# Reviewing a minibinder against a Paraburkholderia Hpt domain protein

The binder covers a mostly helical surface of an Hpt domain protein from Paraburkholderia. Leucine, valine and methionine side chains lie there beside glycine and serines, along with aspartates, threonines, histidine and arginine. Every structure described here is modelled, and every effect on binding is a computational judgement of the predicted interface, not a measurement.

Target sequence: MMVPWKRPVFGSAVEADSLQERIDVLALGDPAVAQDVTSTLINTNCATLLYMTTAWENKDWDSLGRAAHRLAGSVSMLQCTGEIGLAVRLERAALEHDTSALATLLPVVMESVARLNDRLGALLT

Starting binder, 65 residues: MTEEERERIRREVERIVEELREDGGLTPRVREIFDLFLEAAEDGNDDLMKILRKLLERLRERYRR

The predicted pose of the binder on its target:
Amino acid sequence: MMVPWKRPVFGSAVEADSLQERIDVLALGDPAVAQDVTSTLINTNCATLLYMTTAWENKDWDSLGRAAHRLAGSVSMLQCTGEIGLAVRLERAALEHDTSALATLLPVVMESVARLNDRLGALLT
Amino acid sequence: MTEEERERIRREVERIVEELREDGGLTPRVREIFDLFLEAAEDGNDDLMKILRKLLERLRERYRR
């Protein structure tokens, strides 16, 4: 795989789609572990998005906040700064019961995570 | 996963991290993974807890050599 020969030195801002490199660092260069991490993150993110949708439909702001917190944890593994920021903002809006902010943020968060899952899926063999 | 299994995994991870700390192997990398584990445990994210425990086990084995 060509990408491992260009392994980034973390500690610098690598903002291009180096998602595979971030996963490879987590997996300590073990391809089987990298696949496990990737598939686990996809599944966790999908479950969290469904939980968020259900919480929104039920006007269950506490559950929505917990879902946003869970999402922030998942995307933090990959150091996805943009997605982390969105998840944290969504969690805060839920805790404050700021329904106007929630209505604005939720579609943005869901689209951002769906795109991340598409990128993760492209890494599976 | 049952609450008993979660508690067992949490204790195992804490033991791994403590062993790394005692051996001088509590690197920023280990600390980052441990922080993520604690967040996953707080969130009840069993799948992430399991994979993060596995990563910490691998780090402990590499540090021993």

The binder meets the target with its second and third helices. On the second, Arg29 hydrogen-bonds to the backbone of target Val25, Leu36 rests on target Met77, and Asp43 engages target His69 and Arg70. On the third, Leu48 and Leu52 also meet target Met77, Ile51 lies against target Asp36 and Val37, Arg58 forms a salt bridge with target Asp30, and Leu59 and Arg62 reach target Leu28.

Each design is compared with the parent sequence, meaning the best one so far. All edits are to the binder.

## Design 1: L36I

L36I appears to improve predicted binding greatly. Leu36, on the binder's second helix, touches only target Met77, whereas isoleucine meets target Leu26 as well. The pose shifts, bringing binder Ile33 against target Val25, Leu26 and Leu28, while binder Leu52 leaves target Met77 and binder Arg62 no longer leans on target Leu28.

The two side chains are the same size, but isoleucine branches closer to the backbone, a shape that probably seats the helix better on this nonpolar patch. The edit is carried forward.

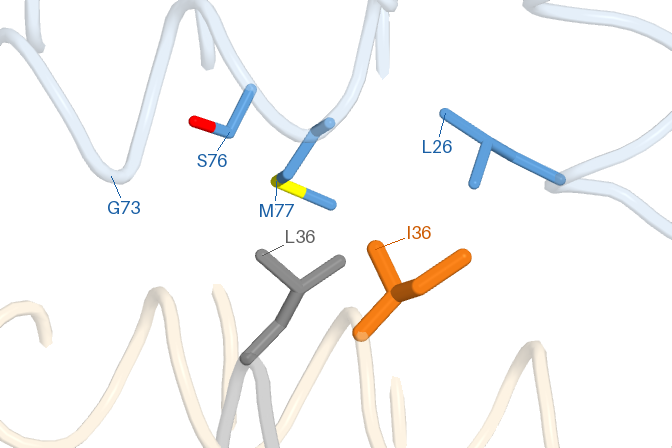
L36I beside target Leu26, Gly73, Ser76 and Met77, with the old side chain gray, the new one orange and target residues blue. Throughout, dashed lines are the polar contacts of just the one model drawn; a bond that most other predictions lack is treated as absent in the text.

## Design 2: N45D

If the binder is given N45D, it is predicted to bind far worse. Asn45, in the loop between the binder's second and third helices, hydrogen-bonds to target Thr44. Aspartate keeps that bond and adds a salt bridge to target Arg70, and binder Arg58 gains contact with target Val33. These changes look favorable, so the contacts do not explain the decline. The edit is dropped.

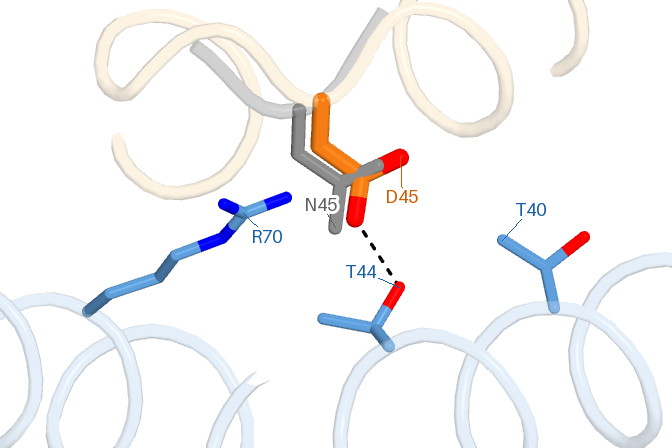
N45D with target Thr40, Thr44 and Arg70.

## Design 3: E39H

The E39H variant's computed affinity is about on par with the parent sequence. Neither glutamate nor histidine holds a consistent target contact from this second-helix position, which may be why removing the negative charge matters little here. The parent sequence stays.

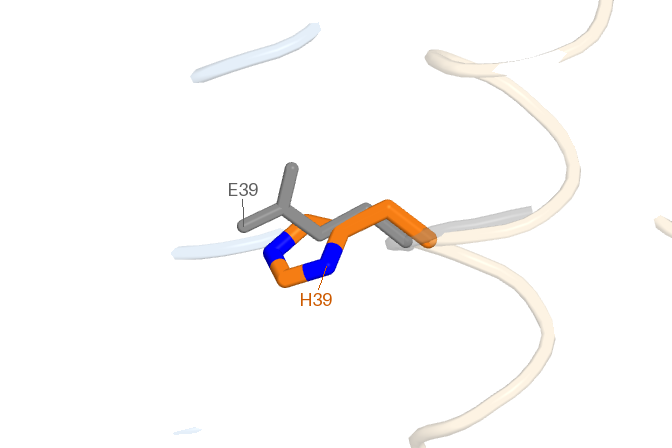
E39H, with no target residue near enough to be drawn.

## Design 4: I51L

If I51L goes ahead, the parent sequence is expected to be outperformed. On the binder's third helix, leucine covers the same target residues as isoleucine: Asp36, Val37 and Thr40. Elsewhere, binder Ile36 picks up target Phe10. Branching farther from the backbone may fit this spot better, the reverse of the preference at binder position 36. Leu51 joins Ile36 in the parent sequence.

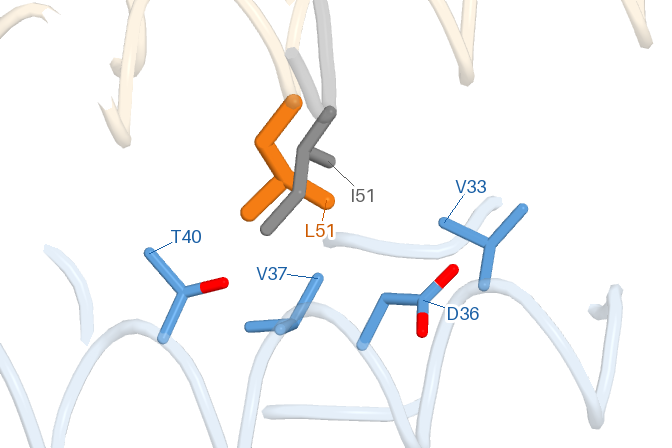
I51L with target Val33, Asp36, Val37 and Thr40.

## Design 5: D43A and N45Q

If D43A and N45Q are made, the binder is predicted to bind worse. Binder Asp43 makes a backbone hydrogen bond with target Arg70, while alanine only grazes that residue and target His69. In the loop, the longer Gln45 trades asparagine's hydrogen bond to target Thr44 for simple contact and bonds to the backbone of target Arg70. Binder Leu55 also loses target Ala27.

Rearranged hydrogen bonding around the loop may be the cost, but neither edit can be blamed alone. The pair is not kept.

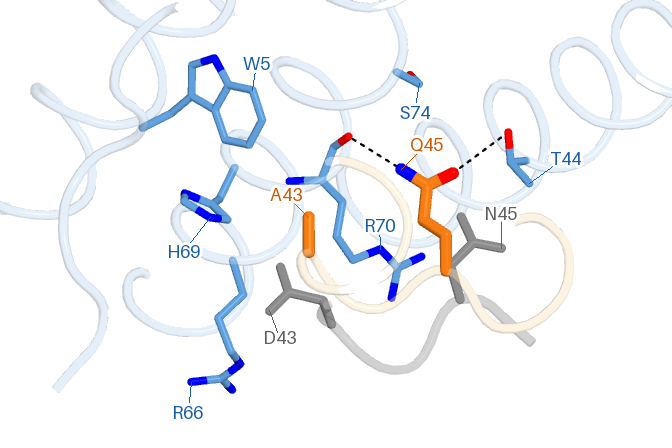
N45Q and D43A with target Trp5, Thr44, Arg66, His69, Arg70 and Ser74.

## Design 6: G44D, N45E, L48Y and L51H

The predicted effect of these edits is much weaker binding. In the parent sequence, Gly44 skims target Arg70, Asn45 bonds to target Thr44, Leu48 sits on target Met77, and Leu51 covers the patch around target Val37. The variant cannot be placed reliably, so its contacts are unknown. Two new loop acids, a bulky tyrosine and a polar histidine could each disturb the fit. None is retained.

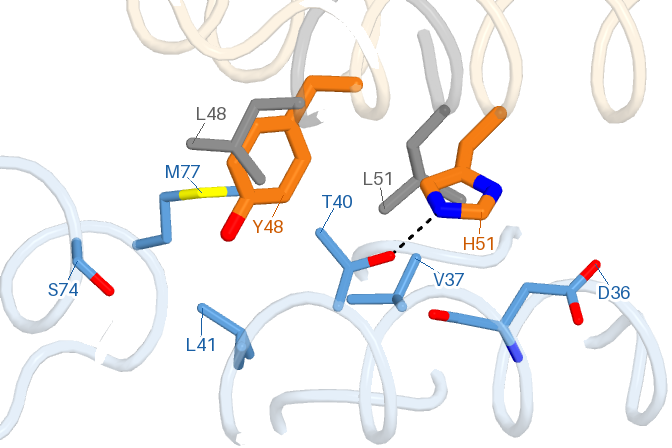
L48Y and L51H with target Asp36, Val37, Thr40, Leu41, Ser74 and Met77.

## Design 7: A40E and G44Q

Together, A40E and G44Q appear to impair modelled binding severely. Ala40, on the binder's second helix, lies against target Gly73 and Met77. Glutamate meets the same residues, but the binder moves, losing the backbone bond from its Asp43 to target Arg70 and the contact from its Leu55 to target Ala27. Loop position 44 only brushes target Arg70 either way.

A target glycine allows a close approach that may leave little room for a long, charged side chain, although losing the binder's flexible loop glycine could also matter. Both edits are discarded.

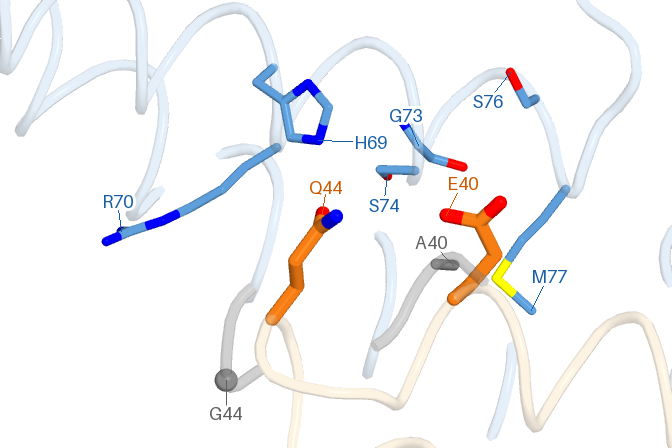
A40E and G44Q with target His69, Arg70, Gly73, Ser74, Ser76 and Met77.

## Design 8: D35E, I36F, L51V and R65Q

Given these edits, the binder is expected to bind far worse. Its Asp35 and terminal Arg65 have no stable partners on the target, whereas Ile36 meets target Phe10, Leu26 and Met77, and Leu51 meets target Asp36, Val37 and Thr40. No dependable arrangement emerges for the variant. Enlarging one nonpolar contact residue while shortening the other is a plausible cause, though no edit is isolated. The parent sequence is unchanged.

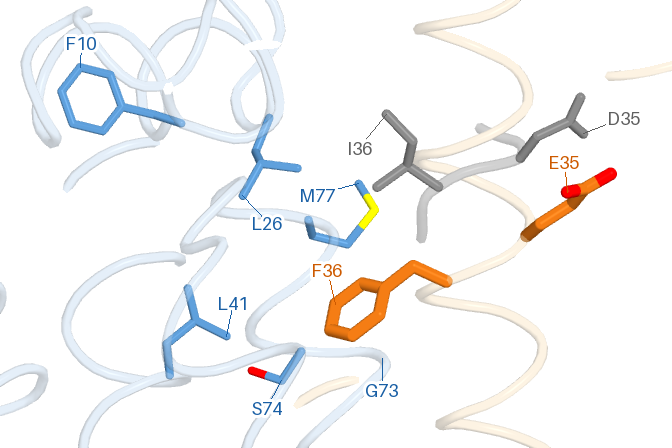
I36F and D35E with target Phe10, Leu26, Leu41, Gly73, Ser74 and Met77.

## Design 9: L51R

In silico, the L51R variant's affinity declines sharply relative to the parent sequence. The binder takes up a different pose, in which arginine abandons leucine's site on target Asp36, Val37 and Thr40 to hydrogen-bond with target Ser39 and touch target Asn43. Despite the nearby aspartate, the site seems to prefer a compact hydrocarbon to a long cation. Leu51 stays.

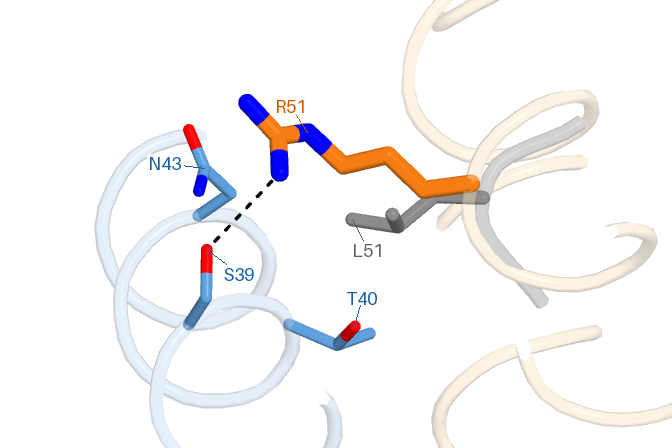
L51R with target Ser39, Thr40 and Asn43, the old binder laid onto the new pose.

## Design 10: L55E

If L55E goes ahead, the parent sequence is predicted to be the better binder by far. Leu55, one turn along the binder's third helix from Leu51, nestles against target Ala27, Leu28 and Val33. With glutamate there, the binder's placement becomes uncertain. Burying a carboxylate among these nonpolar residues would probably strip away its water without offering a partner. The edit is dropped.

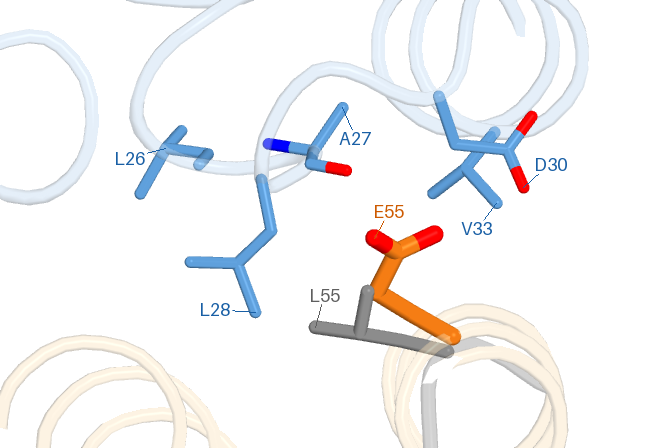
L55E with target Leu26, Ala27, Leu28, Asp30 and Val33, the variant laid onto the earlier design's pose.

## Design 11: E39H and D43A

If E39H and D43A are made, the binder is predicted to bind better. Where binder Glu39 has no lasting contact, histidine lies against target Trp5 and Pro8 and hydrogen-bonds to the backbone of target Lys6. Binder Ala43 gives up aspartate's backbone bond to target Arg70 and touches target Trp5 and His69. Binder Glu32, Asp35 and Phe37 gain target Val14, Phe10 and Val37, respectively, while binder Leu55 loses target Ala27 and Leu28.

E39H alone is neutral in an earlier parent sequence, and D43A with N45Q is unfavorable, so the edits may depend on each other. Removing two neighboring acids plausibly helps the second helix accept the target's nonpolar N-terminal residues. Both are carried forward.

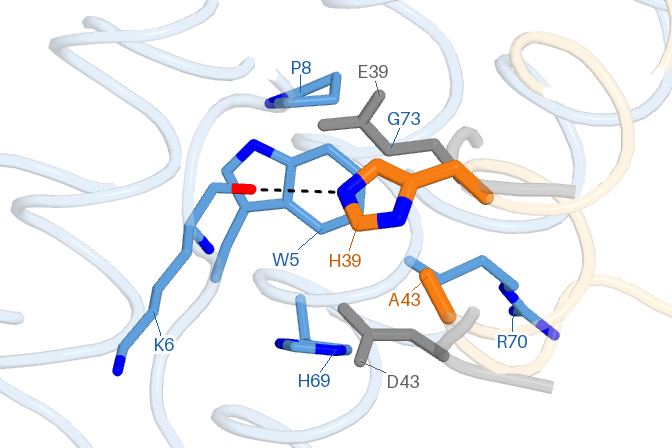
D43A and E39H with target Trp5, Lys6, Pro8, His69, Arg70 and Gly73, the old binder laid onto the new pose.

## Design 12: I36L

The expected effect of I36L is that binding gets much weaker. Binder Ile36 spans target Phe10, Leu26 and Met77, but leucine keeps only Leu26. Binder Arg29, Glu32 and Asp35 also come away from target Leu28, Val14 and Phe10, respectively. This single reversal supports the inference from design 1 that side-chain shape here governs how the whole helix sits. Ile36 is retained.

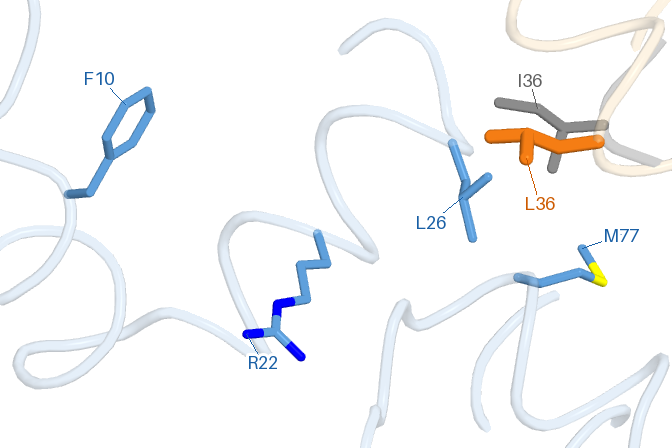
I36L with target Phe10, Arg22, Leu26 and Met77.

## Design 13: T2S, I36L, H39E and A43D

These edits appear to impair predicted binding greatly. Binder position 2 has no regular target contact in either form. Leu36 meets target Gly73 and Met77 but misses target Phe10 and Leu26. Glu39 and Asp43 leave the target's N-terminal segment and hydrogen-bond to target His69 and Arg70, respectively. The pose shifts, and binder Glu32, Asp35 and Phe37 lose the contacts gained in design 11.

I36L alone causes a large decline, so the share of the other edits is unclear. None is kept.

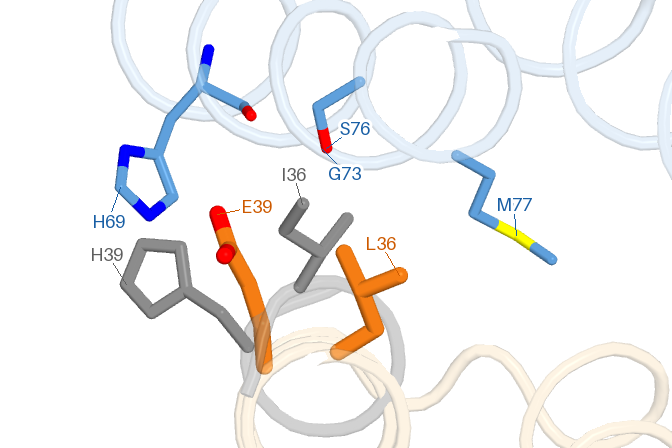
I36L and H39E with target His69, Gly73, Ser76 and Met77, the old binder laid onto the new pose.

## Design 14: R29L, N45D, L59Q and R62A

If the binder is given these edits, it is predicted to bind better. On its second helix, Leu29 rests on target Val25, replacing arginine's contact with target Leu28. In the loop, Asp45 preserves asparagine's contacts with target Thr44 and Arg70 and adds a salt bridge to the latter. On the third helix, Gln59 stays against target Leu28, while Ala62 forfeits a salt bridge to target Asp30 and scarcely reaches target Leu28.

As the binder resettles, its Glu32 leaves target Val14 for a salt bridge with target Arg22 and a hydrogen bond with target Gln79. Binder Ile36 gains target Ser76, and binder Ile33 loses target Val25 and Leu28.

N45D forms the same salt bridge in design 2 and fares badly, so that bridge is not a sufficient explanation. The gain belongs to the combination in this background, and all four edits enter the parent sequence.

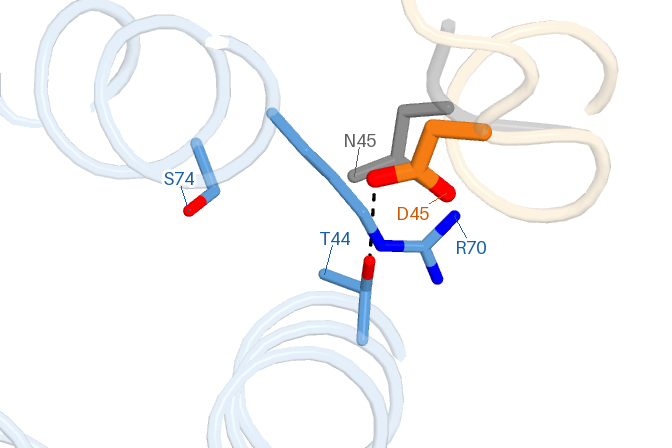
N45D with target Thr44, Arg70 and Ser74.

## Design 15: E32R, E42V, D45I and Q59L

This variant's computed affinity falls far below that of the parent sequence. Reversing the charge at binder position 32 removes its links to target Arg22 and Gln79, and Val42 cannot make glutamate's hydrogen bond to target His69. Ile45 touches target Thr44, Arg70 and Ser74 without aspartate's hydrogen bond or salt bridge, and Leu59 only grazes target Leu28.

The shifted binder gains some nonpolar contacts around target Val25, Leu26 and Leu28, but its His39 loses a bond to the backbone of target His69. The lost polar interactions probably outweigh those gains, though no single edit is isolated. The parent sequence stands.

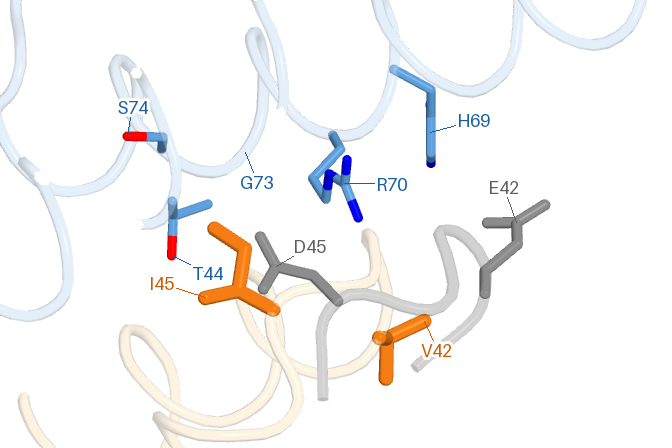
D45I and E42V with target Thr44, His69, Arg70, Gly73 and Ser74.

## Design 16: E42D and R65Q

If E42D and R65Q go ahead, the parent sequence is expected to be roughly matched as a binder. The shorter Asp42 still hydrogen-bonds to target His69, and the binder's last residue has no consistent contact either way. Binder Gly44 loses a backbone bond to target Arg70 at no evident net cost. Either acid seems to serve at position 42, but the edits are not adopted.

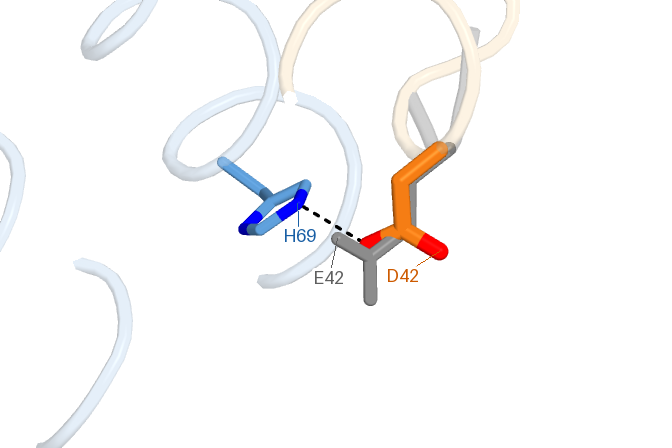
E42D with target His69.

## The resulting binder

Design 14 is the best overall, carrying R29L, L36I, E39H, D43A, N45D, I51L, L59Q and R62A. It is predicted to bind far better than the starting sequence, and its interface is modelled with confidence.

Final sequence: MTEEERERIRREVERIVEELREDGGLTPLVREIFDIFLHAAEAGDDDLMKLLRKLLERQREAYRR

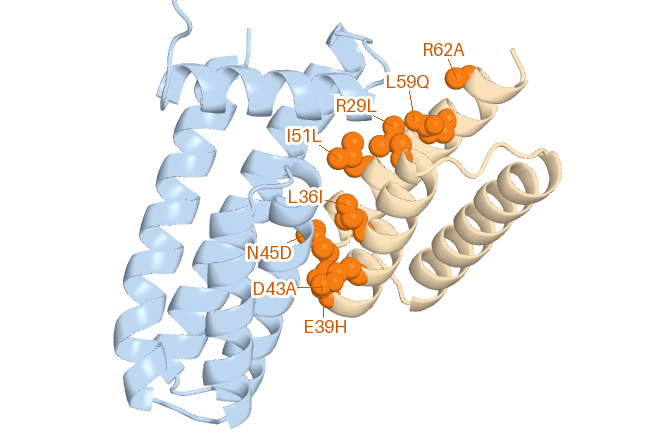
The whole final complex, with the target pale blue, the binder pale orange and side chains that differ from the start shown as orange spheres.

## What this target wants from a binder

The predictions favor a closely fitted aliphatic center. The clearest preferences are isoleucine at binder position 36, against target Ser76 and Met77, and leucine at 51, against target Val37, Thr40 and Met77. Binder Leu48 and Leu52 also surround target Met77, while binder Leu29, Ile33 and Leu55 extend the nonpolar contact to target Val25, Leu26 and Val37, respectively.

Around that center, the predictions favor matched polar partners, although the evidence comes from grouped edits. Binder Glu32 pairs with target Arg22 and Gln79, an acid at 42 with target His69, and Asp45 with target Thr44 and Arg70. Binder His39 and Ala43 are favored as a pair and end up along target His69, Arg70 and Gly73. Salt bridges from binder Lys54 and Arg58 to target Asp36 and Asp30, respectively, are modelled but not probed by any edit.

The predictions argue against leucine at binder position 36, arginine at 51 and glutamate at 55. Less directly, they disfavor a large charged residue at 40 and removing the acids at 32, 42 and 45 together. Polar edits are best judged in context, since Asp45 is strongly disfavored alone in an early parent sequence yet belongs to the best predicted combination.